Designing a minibinder against a tRNA ligase phosphodiesterase domain

A tyrosine stands out at this site, offering both an aromatic ring and a hydrogen-bonding hydroxyl from a helix otherwise lined largely with threonines and leucines. Beside that helix lie strands and loops that present several prolines. The target is a tRNA ligase phosphodiesterase domain-containing protein, possibly just one domain of it, and the binder is a helical miniprotein of 88 residues. All structures and changes in binding described here are computed, not measured.

Target sequence: MLKSKFLKTNYMKNFEYYGLFLTEESKTKLKEWLWMNDYDFNNDIIKGTLPENWHLDHCTLLHRSQRTSNFLLEDTLGTTLALYGNLNQPVEINGIGISDKAMAFRCNIPENLCANKIPHITICTFNGGKPVDSNNITEWKDIEPIIVETKLKKR

Starting binder: MSEEEEKKLEIGANIFIIKMNVDSMKSKQNELVSEVFELLDELQKSEDPDKMKEILEEILEKVDLFEDPDGKTKKVIKKHVRKIFKLL

Computed backbone of the complex, before any changes:
């Protein structure tokens, strides 16, 4: 009864996107990795990036614009959020990529659980770029896997 | 929504948790992870509860073979496998 009521309520709500949101500890871990691996050696990324261009926040699983081709995923994410939204989800980061518009970590997400072809966490943007531009990164460098903790959220 | 549709959604949510946690072990134990994903795909396609129970038992056996030093990931996987058992 209570589960059914919550599922109906969450199922009918509008959303902009579902994502796996980094815990604060995981953000710190990734910032330290960037510094130690010469991506932020001179504080050019963290300090030199305007607040509106810094992200390092989440991995999008489903954006509202992708919903018509992804009804099963939307249902899965809505139900999982309702039942297990307080549970941490481990995510493996296995790459880093840079374009003229965005820099992102590449994530390993199980097949069919992310609507993006290359799941990722946008680190920051350049030259008027936006987080969506991370979908256009084509050159990825493999890295030793980093396991981070996230929570499923709806925005 | 029918009781059967709600049960299917709840099974799906538990499969989501299992997949995320199994996948986090992929880089170290790729063959075992692949075997469990194949079983999870079979589970999701099945509509026979007795067959589903057999698949869940096989998943538990494979998960016991995972090397997980603090045991947290295996515990989450096993908990959600058992939640599916209760729905069948």
């Amino acid at each position: 009864m209570l589960k059914s009521k919550f599922l109906k309520t969450n199922y009918m709500k509008n959303f902009e996107y579902y994502g796996l949101f980094l815990t604060e500890e995981s953000k710190t871990k990734l910032k330290e990795w960037l510094w130690m691996n010469d991506y932020d050696f001179n504080n050019d990324i963290i300090k030199g990036t305007l607040p509106e261009n810094w992200h390092l926040d989440h991995c999008t699983l489903l954006h509202r614009s992708q919903r018509t081709s992804n009804f099963l995923l939307e249902d899965t994410l809505g139900t999982t959020l309702a039942l297990y939204g307080n549970l941490n989800q481990p995510v493996e980061i296995n790459g880093i990529g840079i374009s003229d518009k965005a820099m992102a970590f590449r994530c390993n997400i199980p097949e069919n659980l992310c609507a993006n072809k290359i799941p990722h966490i946008t680190i920051c943007t350049f030259n008027g770029g936006k987080p969506v531009d991370s979908n256009n990164i084509t050159e990825w460098k493999d890295i030793e896997p980093i396991i981070v903790e996230t929570k499923l959220k709806k925005r | 929504m029918s009781e059967e549709e709600e049960k299917k959604l709840e099974i799906g949510a538990n499969i989501f948790i299992i997949k995320m946690n199994v996948d986090s072990m992929k880089s170290k134990q790729n063959e075992l992870v692949s075997e469990v994903f194949e079983l999870l795909d079979e589970l999701q396609k099945s509509e026979d509860p007795d067959k589903m129970k057999e698949i869940l038992e096989e998943i538990l056996e494979k998960v016991d073979l995972f090397e997980d030093p603090d045991g947290k990931t295996k515990k989450v996987i096993k908990k959600h496998v058992r939640k599916i058992f209760k729905l069948l």

The binder lays its first helix across the site. Its L9, E10, A13, N14 and I17 meet the target helix that carries the tyrosine, Y84, while its F16 sits among target L61, T76, L77, T80 and L113. Farther along, the same binder helix passes target P90, N108, P110 and P145. Binder helix 2 adds F37 against target P110, and helix 4 adds H80 and K83 against target Y84. Each step makes substitutions in the baseline, the best binder so far, and is compared with it.

In step 1, T73->I is predicted to improve binding greatly. The threonine, in binder helix 4, has no consistent contact with the target, and the isoleucine only grazes target P90. A nonpolar side chain suits a proline ring, and isoleucine generally fits a helix better than threonine, but so light a contact does not explain so large a gain. This variant becomes the baseline.

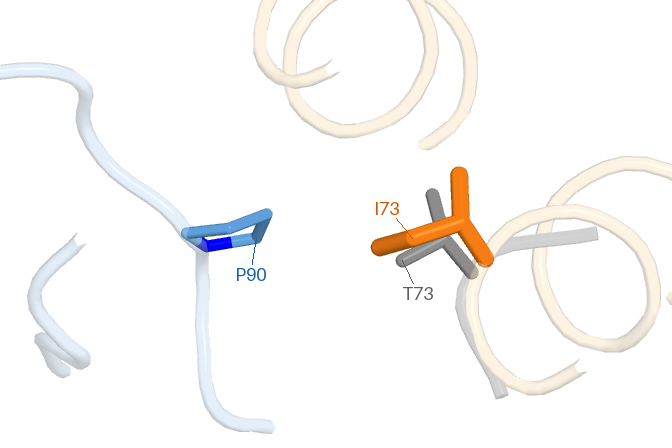
T73->I near target P90, with the old side chain in gray, the new one in orange and target residues in blue. Here and below, any dashes link polar atoms that lie close in one sampled model; the text follows the consensus of the predictions, so the two can differ.

Against the baseline, S24->N/K26->R is predicted to give a far poorer binder. In helix 1, S24 rests on target P90 and K26 just brushes target N108, whereas the variant cannot be placed reliably on the target. Asparagine may be too large for the space beside the proline, though either substitution could be responsible. Neither is kept.

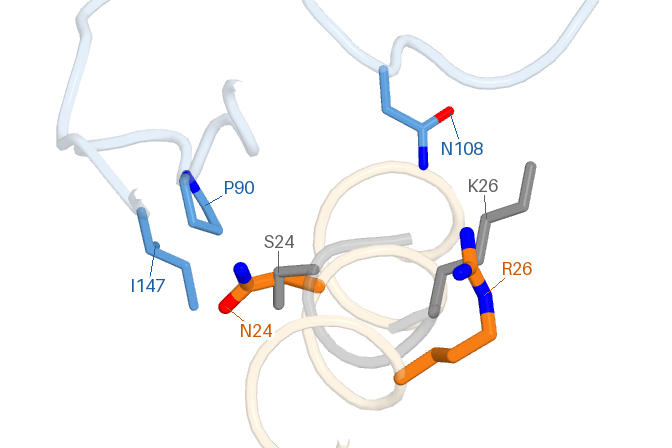
S24->N/K26->R with target P90, N108 and I147.

All told, the G12->I/I73->F variant is expected to bind more weakly. Two glancing contacts become fuller ones, with binder I12 against target T76 and binder F73 against target P90. Binder K72 also gains a salt bridge to target E149, while binder S27 leaves target P145. The added bulk may shift how the binder sits, but the two effects cannot be separated. Fuller contact need not mean a better fit, and the baseline stands.

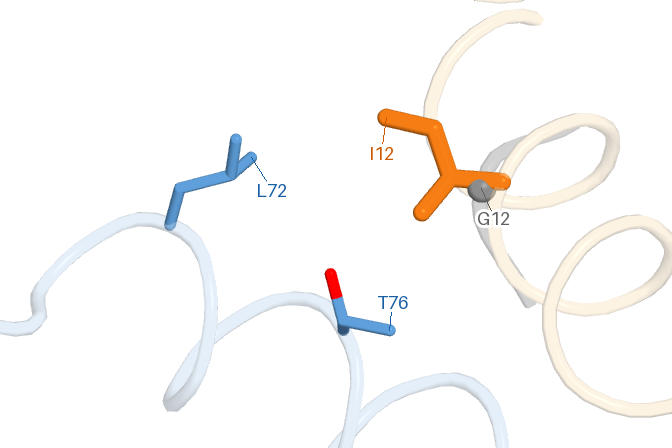
G12->I with target L72 and T76.

In step 4, N14->D sharply weakens predicted binding. Binder N14 both lies against target Y84 and hydrogen bonds to it, and with aspartate no dependable bound arrangement emerges. The two side chains have almost the same shape, so the likely cause is chemical: aspartate lacks the amide's hydrogen-bond donor and puts a charge against a largely nonpolar surface. N14 stays.

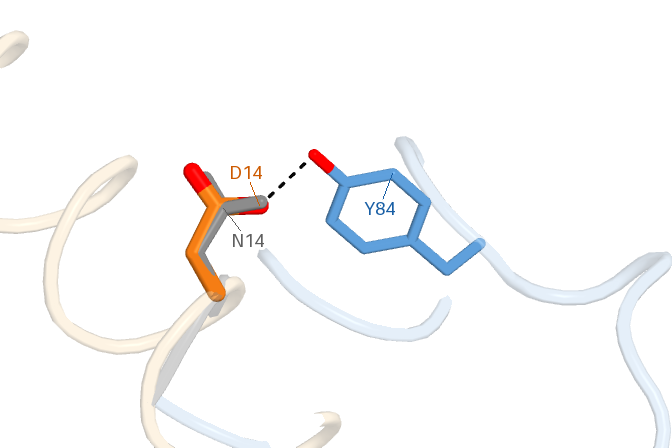
N14->D beside target Y84.

Compared with the baseline, E10->K/K26->W is predicted to make a much poorer binder. Binder E10 lies on target L83 and, in this baseline, forms a salt bridge with target K3, while binder K26 hardly reaches target N108. The variant's position on the target is uncertain. Lysine at position 10 would replace an attraction with a repulsion, a plausible cost, although the bulky tryptophan may also contribute. Both are dropped.

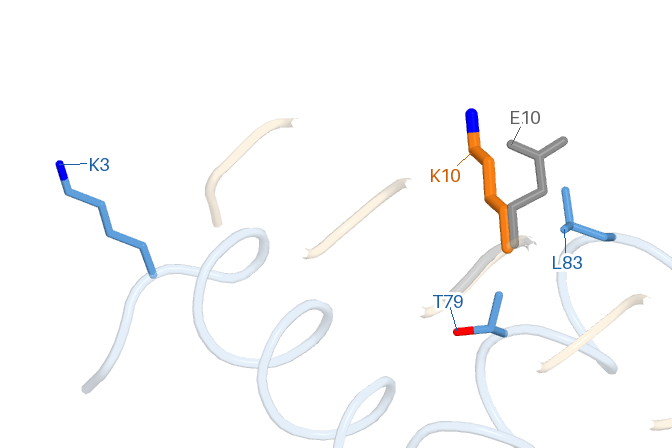
E10->K with target K3, T79 and L83.

The A13->I/F16->I variant binds far more weakly in the model. Binder A13 fits against target T79, T80 and Y84, and binder F16 fills the neighbouring hollow of leucines and threonines. With isoleucine at both positions, no convincing complex forms. The new residues are still hydrophobic, which points to shape: a branched side chain may be too big at 13, too short to replace the ring at 16, or both. The baseline is unchanged.

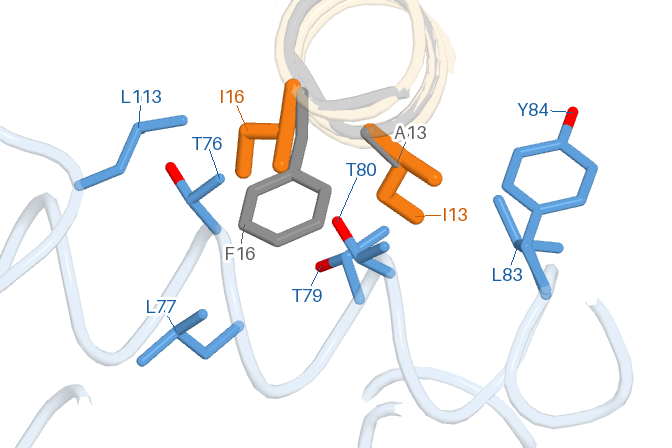
A13->I/F16->I laid onto the earlier design's pose, with target T76, L77, T79, T80, Y84 and L113.

In step 7, N21->Q/D23->N improves predicted binding. Binder Q21 lies on target P90, as the asparagine did. Binder N23 keeps the contact with target P110, and its hydrogen bond to target N108 now goes to that residue's backbone. A neutral amide can donate as well as accept a hydrogen bond, and may be easier than a carboxylate to tuck against a proline. The longer glutamine could help too, so the credit belongs to the pair, and both enter the baseline.

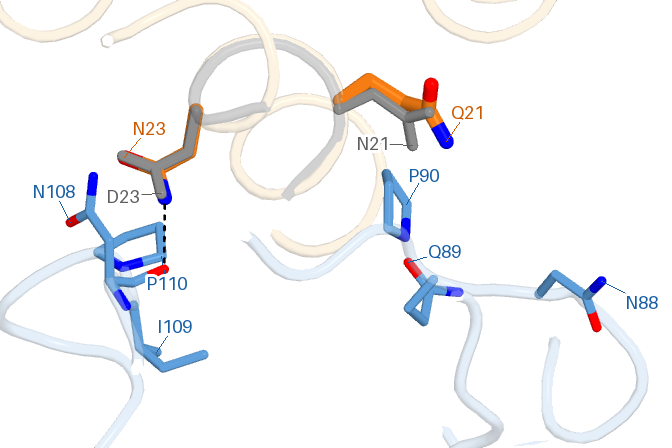
N21->Q/D23->N with target N88, Q89, P90, N108, I109 and P110.

Against this new baseline, G12->Y/K83->E is predicted to give a poorer binder. Where the glycine only skimmed target T76, the tyrosine reaches target L72, and binder F16 loses its contact with target T76. In helix 4, K83 lay against target Y84, which the glutamate scarcely meets. Lysine's long, positively charged side chain may suit an aromatic ring better than a shorter acid does, but this step alone cannot assign the loss. The pair is not kept.

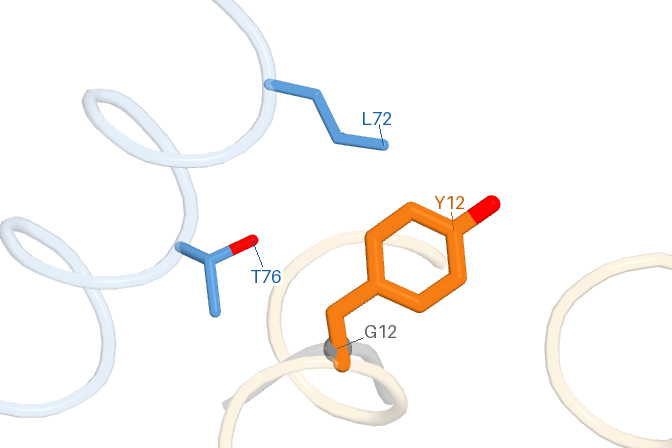
G12->Y with target L72 and T76.

Overall, the N23->W/H80->E variant is computed to bind much more weakly. Locally the contacts look richer. Binder W23 keeps the backbone hydrogen bond to target N108, adds another to that residue, and spreads over target N108, I109 and P110. Binder E80 stays against target Y84 and gains a hydrogen bond to it, and binder I17 reaches target L87. However, binder L9, E10 and N14 lose their packing against target D75, L83 and Y84, respectively. One reading is that the new contacts come at the cost of seating helix 1. The baseline retains N23 and H80.

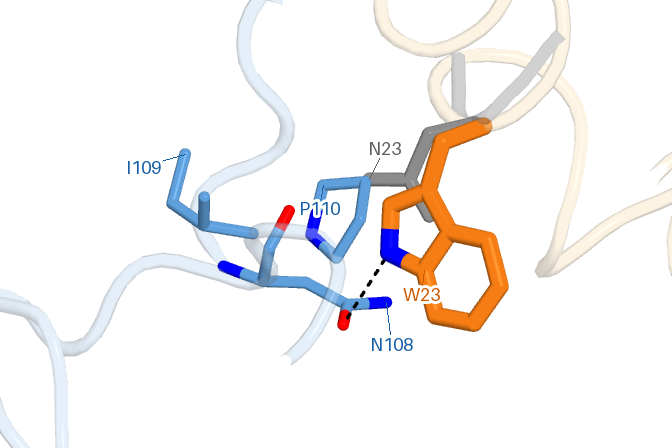
N23->W with target N108, I109 and P110.

In step 10, L9->K is predicted to weaken binding severely. Binder L9 lies across target D75 and T79, and the lysine variant finds no well-defined place on the target. One might expect lysine to pair with the aspartate, but the result suggests that leucine's nonpolar packing matters more here. L9 stays.

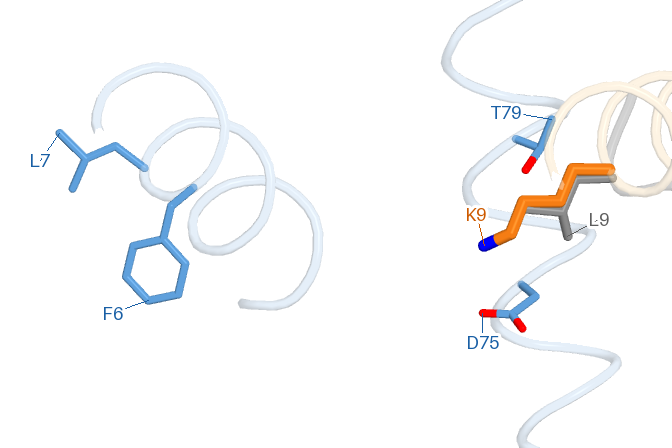
L9->K with target F6, L7, D75 and T79.

Relative to the baseline, E6->R is expected to leave a poorer binder. Binder E6 hydrogen bonded to target S4 in the starting design, but it has no lasting contact in the present baseline, and neither does the arginine. The contacts do not explain the loss. A longer-range effect of reversing the charge near target K3 is one possibility. E6 is retained.

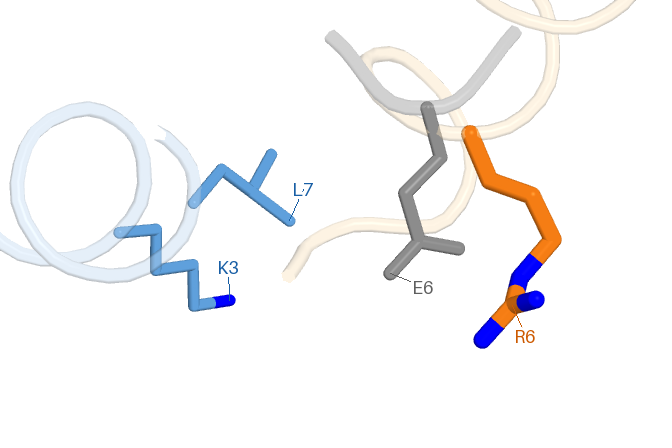
E6->R with target K3 and L7.

All told, the K19->R variant is predicted to bind about as well as the baseline. Both side chains lie against target P110 and L113. Each has a nonpolar stem and a positive tip, so they probably do the same job. The baseline keeps its lysine.

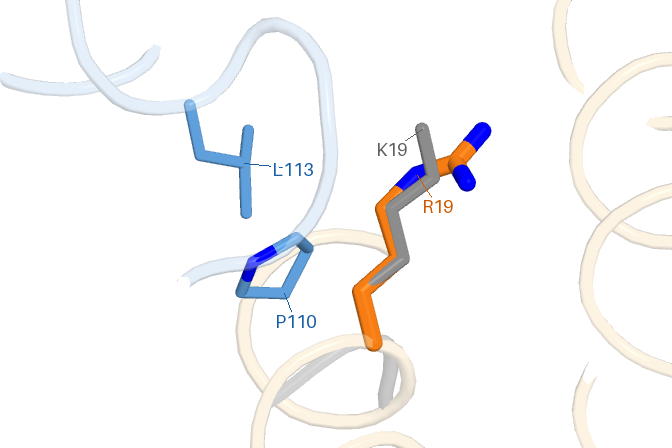
K19->R with target P110 and L113.

In step 13, E10->R/F16->K greatly weakens modelled binding. Binder E10 rests on target L83, and binder F16 is surrounded by target L61, T76, L77, T80, Q89 and L113. No trustworthy placement is found for the variant. Burying a lysine in that hollow should be costly, but position 10 also turns positive, as it did in step 5, so neither substitution can take the blame alone. Both are discarded.

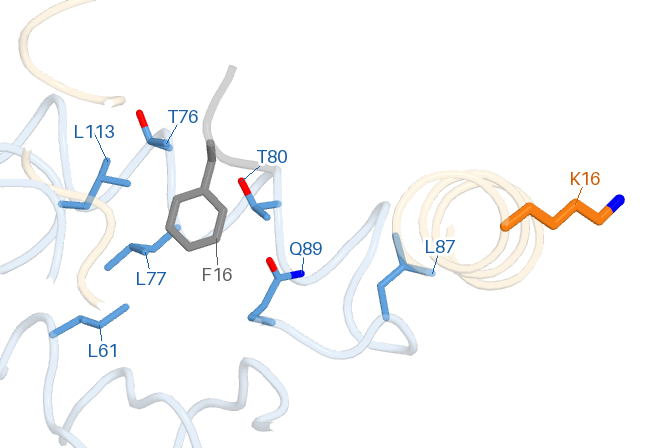
F16->K laid onto the earlier design's pose, with target L61, T76, L77, T80, Q89 and L113.

Against the baseline, F16->Y/F37->E is predicted to give a far poorer binder. The first substitution adds a hydroxyl to the ring in the hollow, and the second puts an acid where binder F37 covered target P110. Again the bound arrangement is unresolved. Both bring polar groups to nonpolar contacts, and either may account for the loss. The two phenylalanines stay.

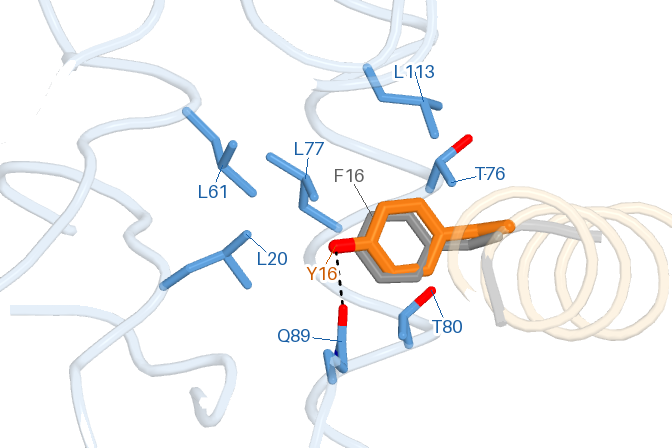
F16->Y with target L20, L61, T76, L77, T80, Q89 and L113.

The G12->Y/M25->K variant is predicted to bind the target more strongly. As in step 8, binder Y12 lies on target L72 and binder F16 gives up target T76. Here binder I17 also gains target L87. Position 25 makes no regular contact as either methionine or lysine, so any effect there is probably indirect. Since the tyrosine appears in both a loss and a gain, K83->E becomes the likelier cause of the earlier loss, though no variant tests the tyrosine alone. Both substitutions are carried forward.

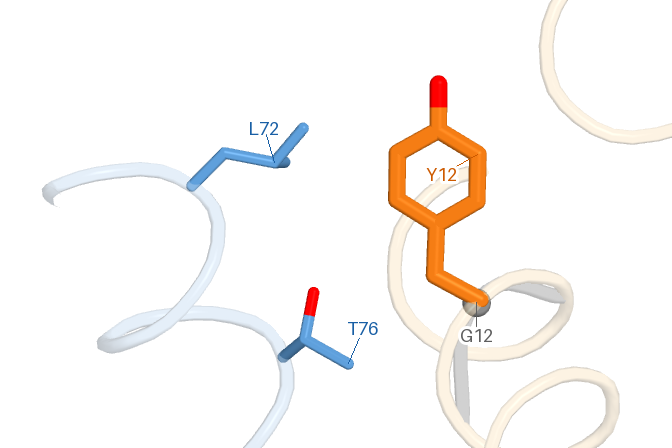
G12->Y beside target L72 and T76.

That variant is the best overall. It carries G12->Y/N21->Q/D23->N/M25->K/T73->I, has a confidently modelled interface, and is predicted to bind far better than the starting design.

Final binder: MSEEEEKKLEIYANIFIIKMQVNSKKSKQNELVSEVFELLDELQKSEDPDKMKEILEEILEKVDLFEDPDGKIKKVIKKHVRKIFKLL

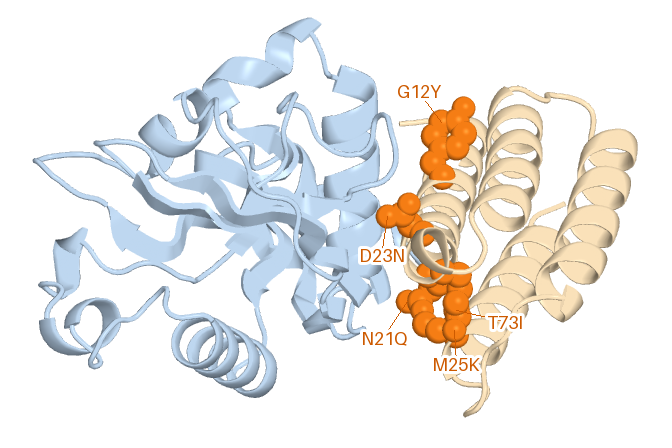
The whole final complex, with the target in pale blue, the binder in pale orange and the side chains that differ from the start as orange spheres.

The predictions favor a binder whose first helix fits closely along the target's threonine- and leucine-rich surface. That means leucine at binder position 9, a small residue at 13, phenylalanine at 16 in the hollow, and nonpolar I17 and M20 alongside. Around target Y84 they favor a neutral amide at binder position 14, with H80 and K83 retained. Near the target prolines, the preferred binder has isoleucine at 73, amides at 21 and 23, serine at 24 and phenylalanine at 37, with either lysine or arginine at 19. Tyrosine at 12 is favored together with lysine at 25. The evidence is most direct at positions 6, 9, 14, 19 and 73, which were changed singly.

The predictions disfavor a lysine at binder position 9, an acid at 14, and a positive residue in place of E6. Paired substitutions also caution against a positive charge at 10, polar or branched replacements for F16, acids at 37, 80 or 83, and added bulk at 13, 23 or 24. New contacts appear worth having only when helix 1 keeps its seat on the target.